The target is a putative TetR family transcriptional regulator from Actinomycetes, possibly a single domain of it: MGSAERLIASMQELLWERGYSGTSPRAVQEMADVGQGSMYHHFQGKADLAVAAEHLMGRELQTQINERLSSGQTTVDKIAAFLTIDEHVLRGCRLGRLVQDTEVASNDELRAPIQTMFVWIQQNIASTLEDGRSNGEIRPDANIEALAATILAVRQGAYVLARAAQSEEPFRKAADGLIEMLTHGVCV

The starting design is a 66-residue minibinder: SETERLEARLASLQAQLAEAQRKKAEAERAIDSSPSPIRVEAEVQSLQYNIENLQHMIRGVERQLQ

This is the structural model for those sequences.
Amino acid sequence: MGSAERLIASMQELLWERGYSGTSPRAVQEMADVGQGSMYHHFQGKADLAVAAEHLMGRELQTQINERLSSGQTTVDKIAAFLTIDEHVLRGCRLGRLVQDTEVASNDELRAPIQTMFVWIQQNIASTLEDGRSNGEIRPDANIEALAATILAVRQGAYVLARAAQSEEPFRKAADGLIEMLTHGVCV
Amino acid sequence: SETERLEARLASLQAQLAEAQRKKAEAERAIDSSPSPIRVEAEVQSLQYNIENLQHMIRGVERQLQ
Repeated sequence: MGSAERLIASMQELLWERGYSGTSPRAVQEMADVGQGSMYHHFQGKADLAVAAEHLMGRELQTQINERLSSGQTTVDKIAAFLTIDEHVLRGCRLGRLVQDTEVASNDELRAPIQTMFVWIQQNIASTLEDGRSNGEIRPDANIEALAATILAVRQGAYVLARAAQSEEPFRKAADGLIEMLTHGVCV
Repeated sequence: SETERLEARLASLQAQLAEAQRKKAEAERAIDSSPSPIRVEAEVQSLQYNIENLQHMIRGVERQLQ
């Protein structure tokens, strides 16, 4: 693995663990075992490296989310798999944790890849729901785009509740509640 | 009507695809002149995954309209 790749991988880990504001260029260099001169050969600074790390994070999340939305036989099973607690609930959502950093939210270059990923996730949830509607699993009059936004928002809020409680149980409760609402109010 | 909803969704997806393709082409042209070509390459790959996803969704809606 080359030095640029090690820098990006180290930035991904530190962004998830410490956030953008909590991550120094020196910490990234130390974790990646890369000298300062080599870092600035590849990147123009902390923000530049963070954007590269955000894009790689996005591709990794896309793979994971596609797998979850493809599992199961019914539309509700697929949404439940998307909502299933992952191994790292208490670390927070990789995207949600990052966008809550004020420096990220106020810098369009840092924010844009995160927003692109949130749009991508909603589009894929909407596609899953639309397939369900076409297959007769979901009410013909369901507001697919509103449901997709709601499902993502519940998952984001579930991470916040779990972190506040230092327990995965609030995450599971929120997911279970949403599944119950979909099953009884949206499914045919 | 379901046909009208599907046609509106198709038009929305097609607009999003065109915008993503435009952004990818702009980023590709910028790679060699960028002070940060590795960051731009990462952006191009993100856009490619989005394009592939939009194309998949468009094919799905087109099948439903037939």

The site is mostly helical. The binder has two helices joined by a loop, and the second makes most of the contacts, running from the target's His42, Phe43 and Asp48, past His55, Arg59 and Gln62, to the stretch from Trp120 to Ser134. The first helix also touches that last stretch.

All structures and effects described here come from computation, not from experiment. Each variant is built on and compared with the baseline, the best design up to that point, and every replacement is in the binder.

## Variant 1: positions 43, 46 and 57

Once Glu43 to Lys, Ser46 to Glu and Met57 to Ser are made, the binder is predicted to grip the target more loosely than the baseline does. In the baseline, Glu43 and Ser46 rest against the target's His55, and Met57 lies on its Gln123 and Ser127. The variant cannot be placed reliably, so its contacts are unknown and no single replacement can be blamed. None is kept.

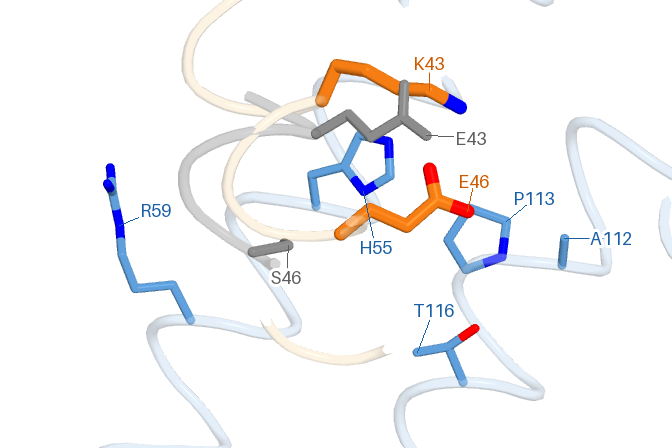
Ser46 to Glu and Glu43 to Lys near the target's His55 and Arg59, with old side chains gray, new ones orange and target residues blue. Dashes in these pictures mark polar contacts in a single prediction; the discussion ignores those that don't recur across predictions.

## Variant 2: position 43

The Glu43 to Asp variant loses predicted affinity. Its position on the target is uncertain. Aspartate keeps the negative charge but is one carbon shorter, which suggests that the contact with the target's His55 needs glutamate's reach. Glu43 stays.

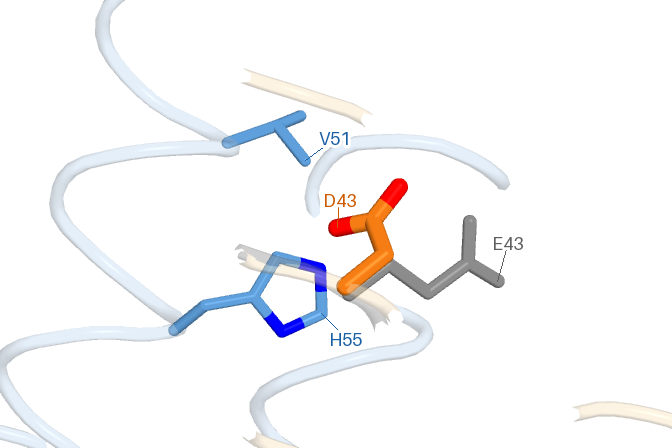
Glu43 to Asp beside the target's Val51 and His55, with the variant laid onto the earlier design's pose.

## Variant 3: position 5

For Arg5 to Phe, the predicted call is no difference. Arg5, on the first helix, sits near the target's Arg133, putting two positive charges close together. Phenylalanine removes that pairing but only grazes Arg133. The repulsion apparently costs little, and Arg5 stays.

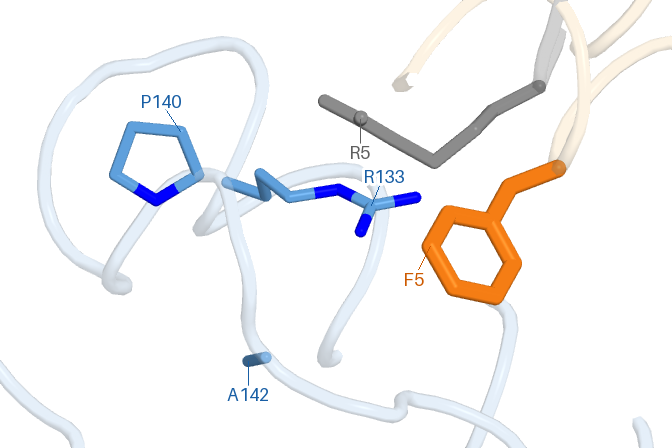
Arg5 to Phe with the target's Arg133, Pro140 and Ala142.

## Variant 4: position 45

The Gln45 to Glu variant is predicted to bind more strongly than the baseline. Gln45, on the second helix, already lies against the target's Arg59. Glutamate has nearly the same shape, so it keeps that contact while its negative charge adds a salt bridge, the likely source of the gain. The binder's Ser46 also picks up a hydrogen bond to the backbone of the target's His55. Glu45 joins the baseline.

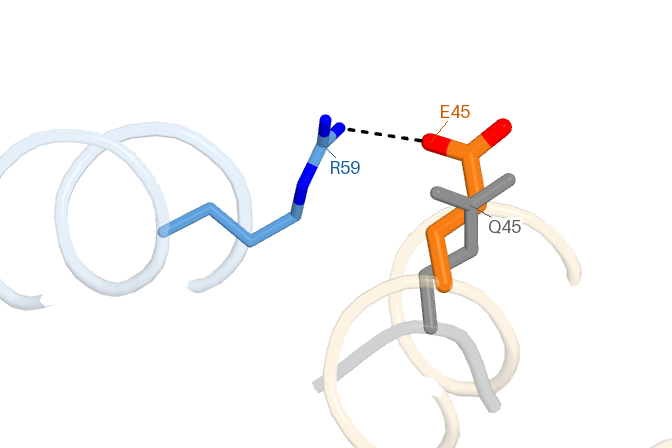
Gln45 to Glu beside the target's Arg59.

## Variant 5: position 46

Of the baseline and the Ser46 to Thr variant, the better predicted binder is the variant. Ser46 hydrogen bonds to the target's His55, including its backbone. Threonine gives up the backbone bond, but bonds to both His55 and the target's Arg59 and nestles against His55. Keeping the hydroxyl while adding a methyl group probably fills the space more snugly. Further along, the binder's Asn50 gains a hydrogen bond to the target's Gln62, and Met57 comes against the target's Asn124. Thr46 is carried forward.

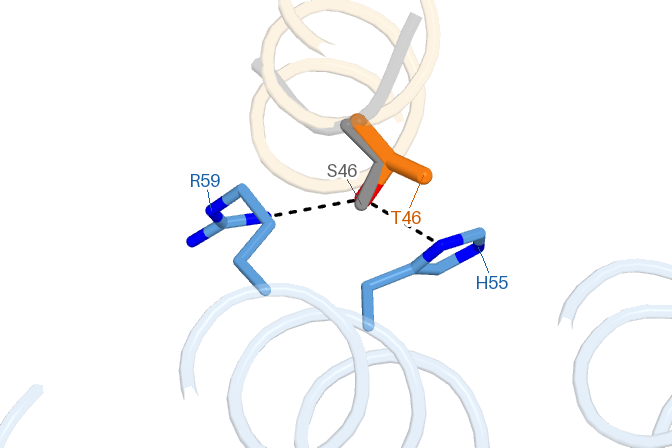
Ser46 to Thr with the target's His55 and Arg59.

## Variant 6: positions 42 and 57

With Ala42 to Ser and Met57 to Arg introduced, predicted affinity falls sharply. The binder's Ala42 sits against the target's His55 and hydrogen bonds through its backbone to Arg59, while Met57 covers the target's Gln123 and Asn124. Both replacements put polar groups where nonpolar side chains touch the target, which may be costly. No dependable model of the complex emerges, and the two effects cannot be separated. Both are dropped.

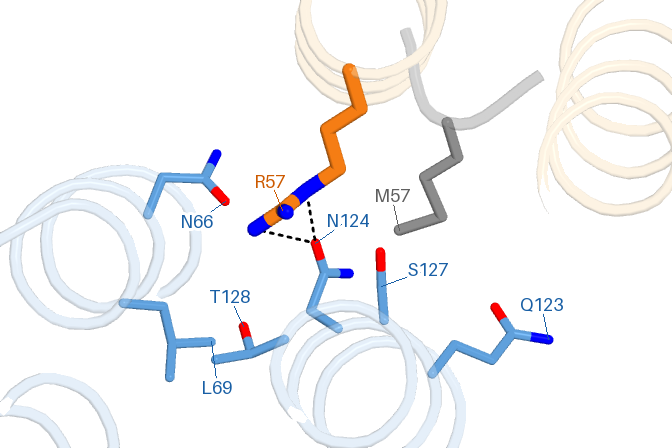
Met57 to Arg among the target's Asn66, Gln123, Asn124 and Ser127.

## Variant 7: position 15

Once Ala15 to Gly is made, the binder is expected to grip the target about as tightly as the baseline does. Neither residue makes a lasting contact from this spot on the first helix. Elsewhere, the binder's Arg9 settles against the target's Ser127, while Met57 loses its contact with the target's Asn124 and Gln64 its hydrogen bond to Ser134. These shifts have no clear net effect, and Ala15 stays.

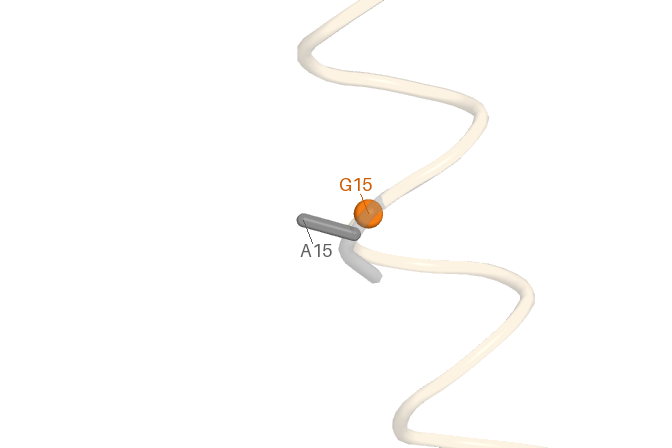
Ala15 to Gly, with no target residue close enough to be drawn.

## Variant 8: positions 6, 16 and 43

The variant with Leu6 to Glu, Gln16 to Ile and Glu43 to Asp loses a great deal of predicted affinity. How it sits on the target is unresolved. Leu6 has no consistent contact in this baseline, but Gln16 hydrogen bonds to the target's Gln123, which an isoleucine side chain cannot do. Asp43, facing the target's His55, is already unfavorable alone in variant 2, and what the other two add is unclear. The baseline stands.

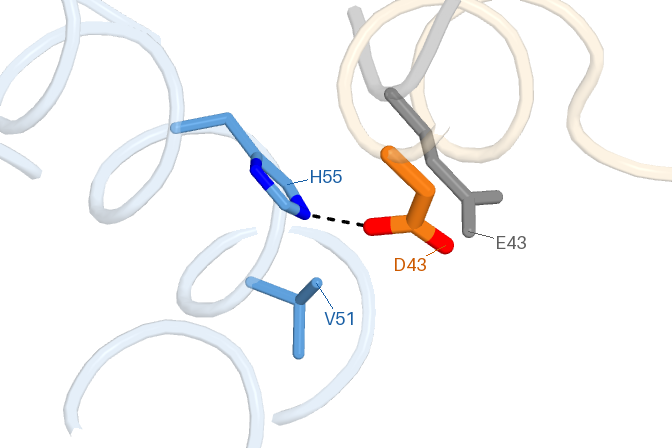
Glu43 to Asp with the target's Val51 and His55.

## Variant 9: positions 38 and 45

For Ile38 to Phe with Glu45 to Leu, the predicted call is much worse. Ile38, at the start of the second helix, fits against the target's His42 and Phe43, where a bulkier ring may lack room. Leucine cannot make Glu45's salt bridge to the target's Arg59. Either could explain the loss, and the variant has no trustworthy placement to help decide. Neither is kept.

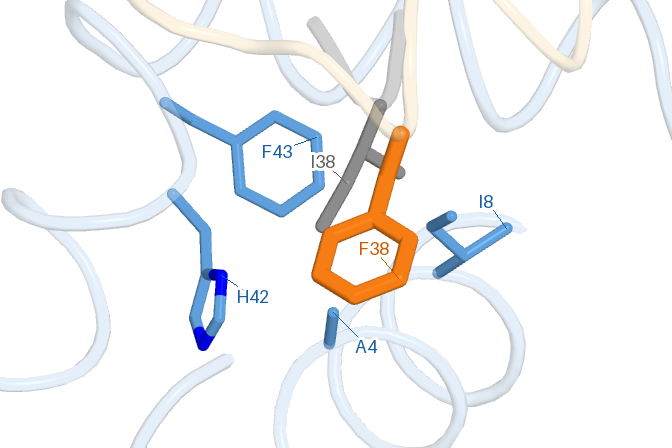
Ile38 to Phe near the target's Ala4, Ile8, His42 and Phe43, with the variant laid onto the earlier design's pose.

## Variant 10: position 39

The Arg39 to Leu variant is predicted to bind far less strongly than the baseline. Arg39 lies across the target's Asp48, Val51 and Ala52 and forms a salt bridge with Asp48. Leucine touches the same three residues but has no charge to offer. The binder's Ser36 also loses its hydrogen bond to Asp48, bonding instead to the backbone of the target's His42. Asp48 is thus stripped of both polar partners, which suggests that covering this patch is not enough without satisfying its charge. Arg39 stays.

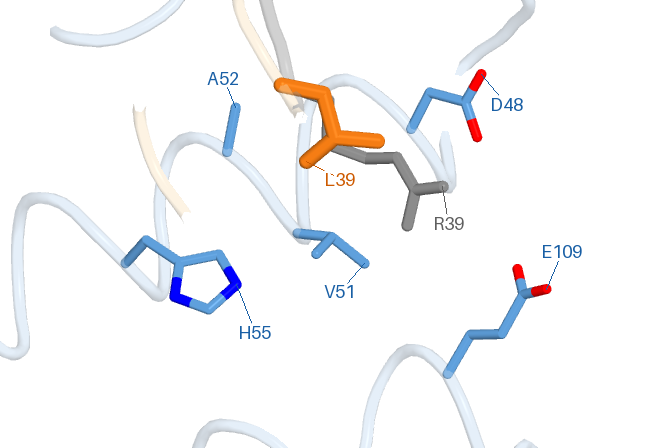
Arg39 to Leu with the target's Asp48, Val51, Ala52, His55 and Glu109.

## Variant 11: position 43

Of the baseline and the Glu43 to Arg variant, the better predicted binder is the baseline, by a wide margin. Arginine puts a longer, positive side chain where glutamate rests on the target's His55, and the binding arrangement becomes uncertain. Taken with the aspartate result, this suggests that the position is sensitive to length and perhaps also to charge. Glu43 is retained.

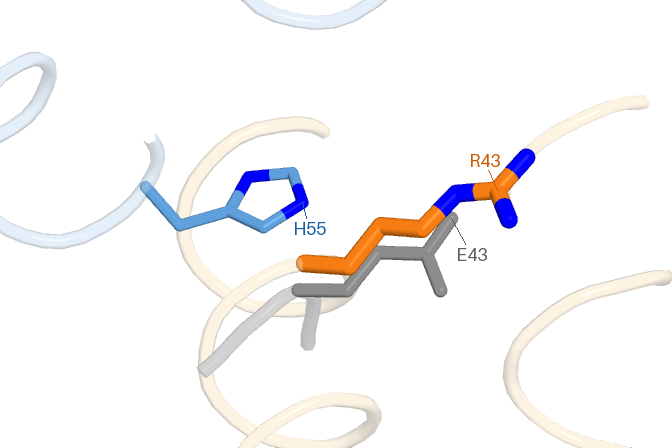
Glu43 to Arg beside the target's His55.

## Variant 12: positions 39, 45 and 53

With Arg39 to Trp, Glu45 to Tyr and Asn53 to Tyr introduced, predicted affinity drops steeply. The first two remove the charges that pair with the target's Asp48 and Arg59. The third puts a large ring where Asn53 touches the target's Trp120 and hydrogen bonds to Asn124. Lost salt bridges and crowding are both plausible causes, though the modelled complex is too uncertain to confirm either. All three are dropped.

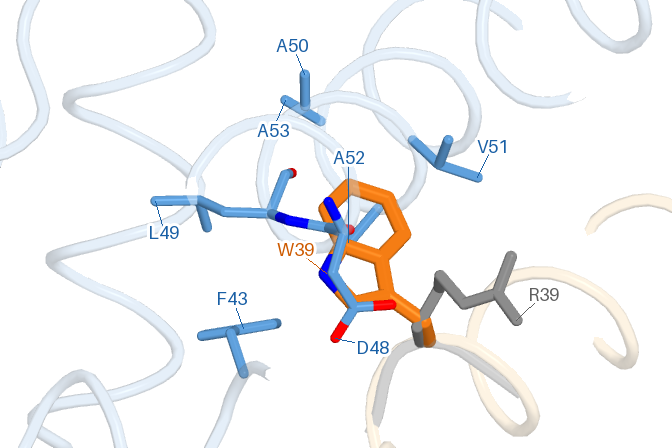
Arg39 to Trp near the target's Phe43, Asp48, Val51 and Ala52, with the variant laid onto the earlier design's pose.

## Variant 13: positions 53 and 64

Once Asn53 to Thr and Gln64 to Phe are made, the binder is predicted to grip the target more tightly than the baseline does. Thr53 stays against the target's Trp120 and hydrogen bonds to it, in place of asparagine's bond to Asn124. Near the end of the second helix, Phe64 trades glutamine's hydrogen bond to the target's Ser134 for broad contact with Asp131, Ser134 and Asn135. A flat ring can cover even polar residues in this way. The binder's Tyr49 also gains a hydrogen bond to the backbone of the target's Thr63. The gain belongs to the pair, and both enter the baseline.

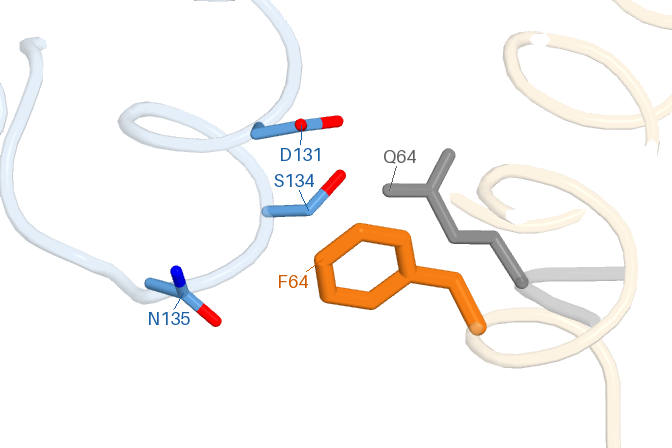
Gln64 to Phe with the target's Asp131, Ser134 and Asn135.

## Variant 14: positions 2 and 43

The variant with Glu2 to Tyr and Glu43 to Asn loses much of its predicted affinity. Tyr2 keeps glutamate's hydrogen bond to the target's Ser134, adds one to Glu130 and leans on Arg133, while Asn43 still touches the target's His55. Along the first helix, Arg5 gains a hydrogen bond to the backbone of the target's Pro140 and Leu6 meets the target's Glu130, but Arg9 loses its hold on the target's Ser127 and Glu130. These mixed changes do not readily explain so large a loss. A shorter, uncharged residue at 43 is a suspect given the earlier results, but its effect is not isolated. Neither replacement is kept.

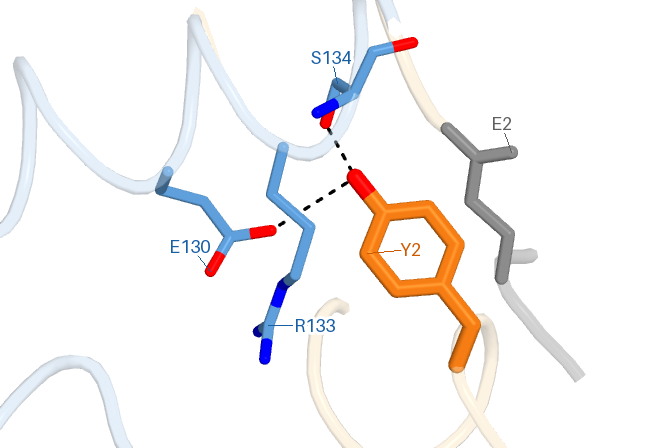
Glu2 to Tyr with the target's Glu130, Arg133 and Ser134.

## Variant 15: positions 12, 32 and 53

For Ser12 to Arg, Asp32 to Pro and Thr53 to Asn together, the predicted call is better. Ser12 has no regular partner, whereas the long, positive arginine reaches from the first helix to form a salt bridge with the target's Glu130. Position 32, near the loop, stays off the target with either residue. The restored Asn53 still touches the target's Trp120, but hydrogen bonds to Asn66 and Asn124 instead of to the tryptophan. The binder's Thr46 gains close contact with the target's Arg59, while Gln16 and Met57 both let go of the target's Gln123. The new salt bridge and hydrogen bonds may each contribute, and all three replacements are kept.

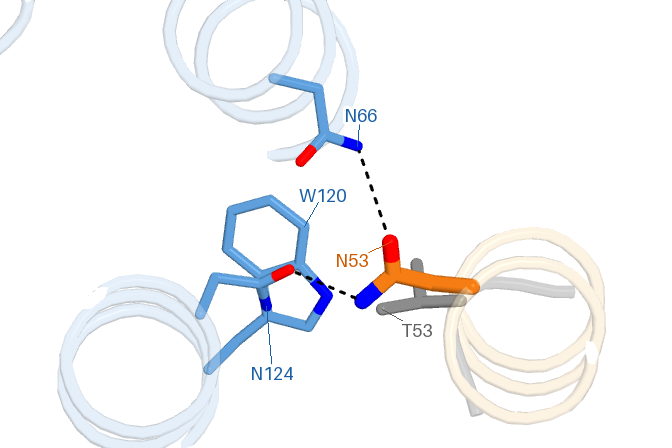
Thr53 to Asn with the target's Asn66, Trp120 and Asn124.

## The resulting design

The best design overall is variant 15: SETERLEARLARLQAQLAEAQRKKAEAERAIPSSPSPIRVEAEVETLQYNIENLQHMIRGVERFLQ

It differs from the start by Ser12 to Arg, Asp32 to Pro, Gln45 to Glu, Ser46 to Thr and Gln64 to Phe. It is predicted to bind far better than the starting design, and its interface is modelled with confidence.

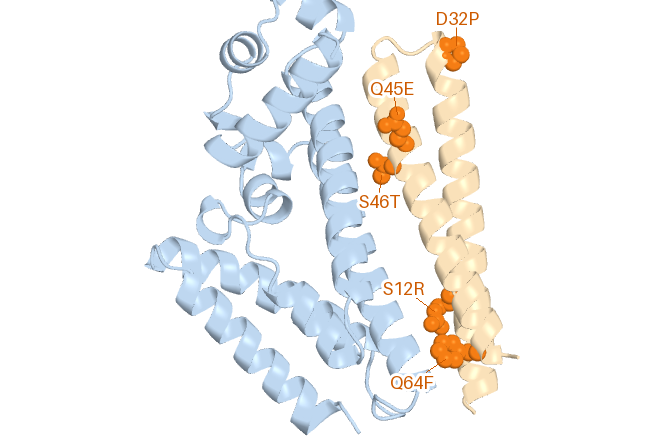
The whole final complex, with the target pale blue, the binder pale orange and the side chains that differ from the start as orange spheres.

## What the target wants

The predictions favor a second helix that answers the target's charges: Arg39 against the target's Asp48 and Glu109, and Glu45 against its Arg59. Around the target's His55, they favor the binder's full-length Glu43 and a small hydroxyl-bearing side chain at 46, with threonine preferred to serine.

Other positions have less direct support. The best models keep nonpolar Ile38, Ala42 and Met57 against the target, with Tyr49 and Asn50 by the target's Gln62. They have a compact hydrogen-bonding residue at 53 beside the target's Trp120, and an aromatic ring at 64 over its Asp131, Ser134 and Asn135. On the first helix, positive Arg9 and Arg12 suit the target's acidic Glu130, while positions 5 and 15 tolerate the replacements tried.

The predictions argue against removing the charge at 39 or 45 and against replacing Glu43, since every variant that does so fares worse. Bulky rings at 38 or 53 and polar residues at 42 or 57 also call for caution, although these appear only alongside other replacements.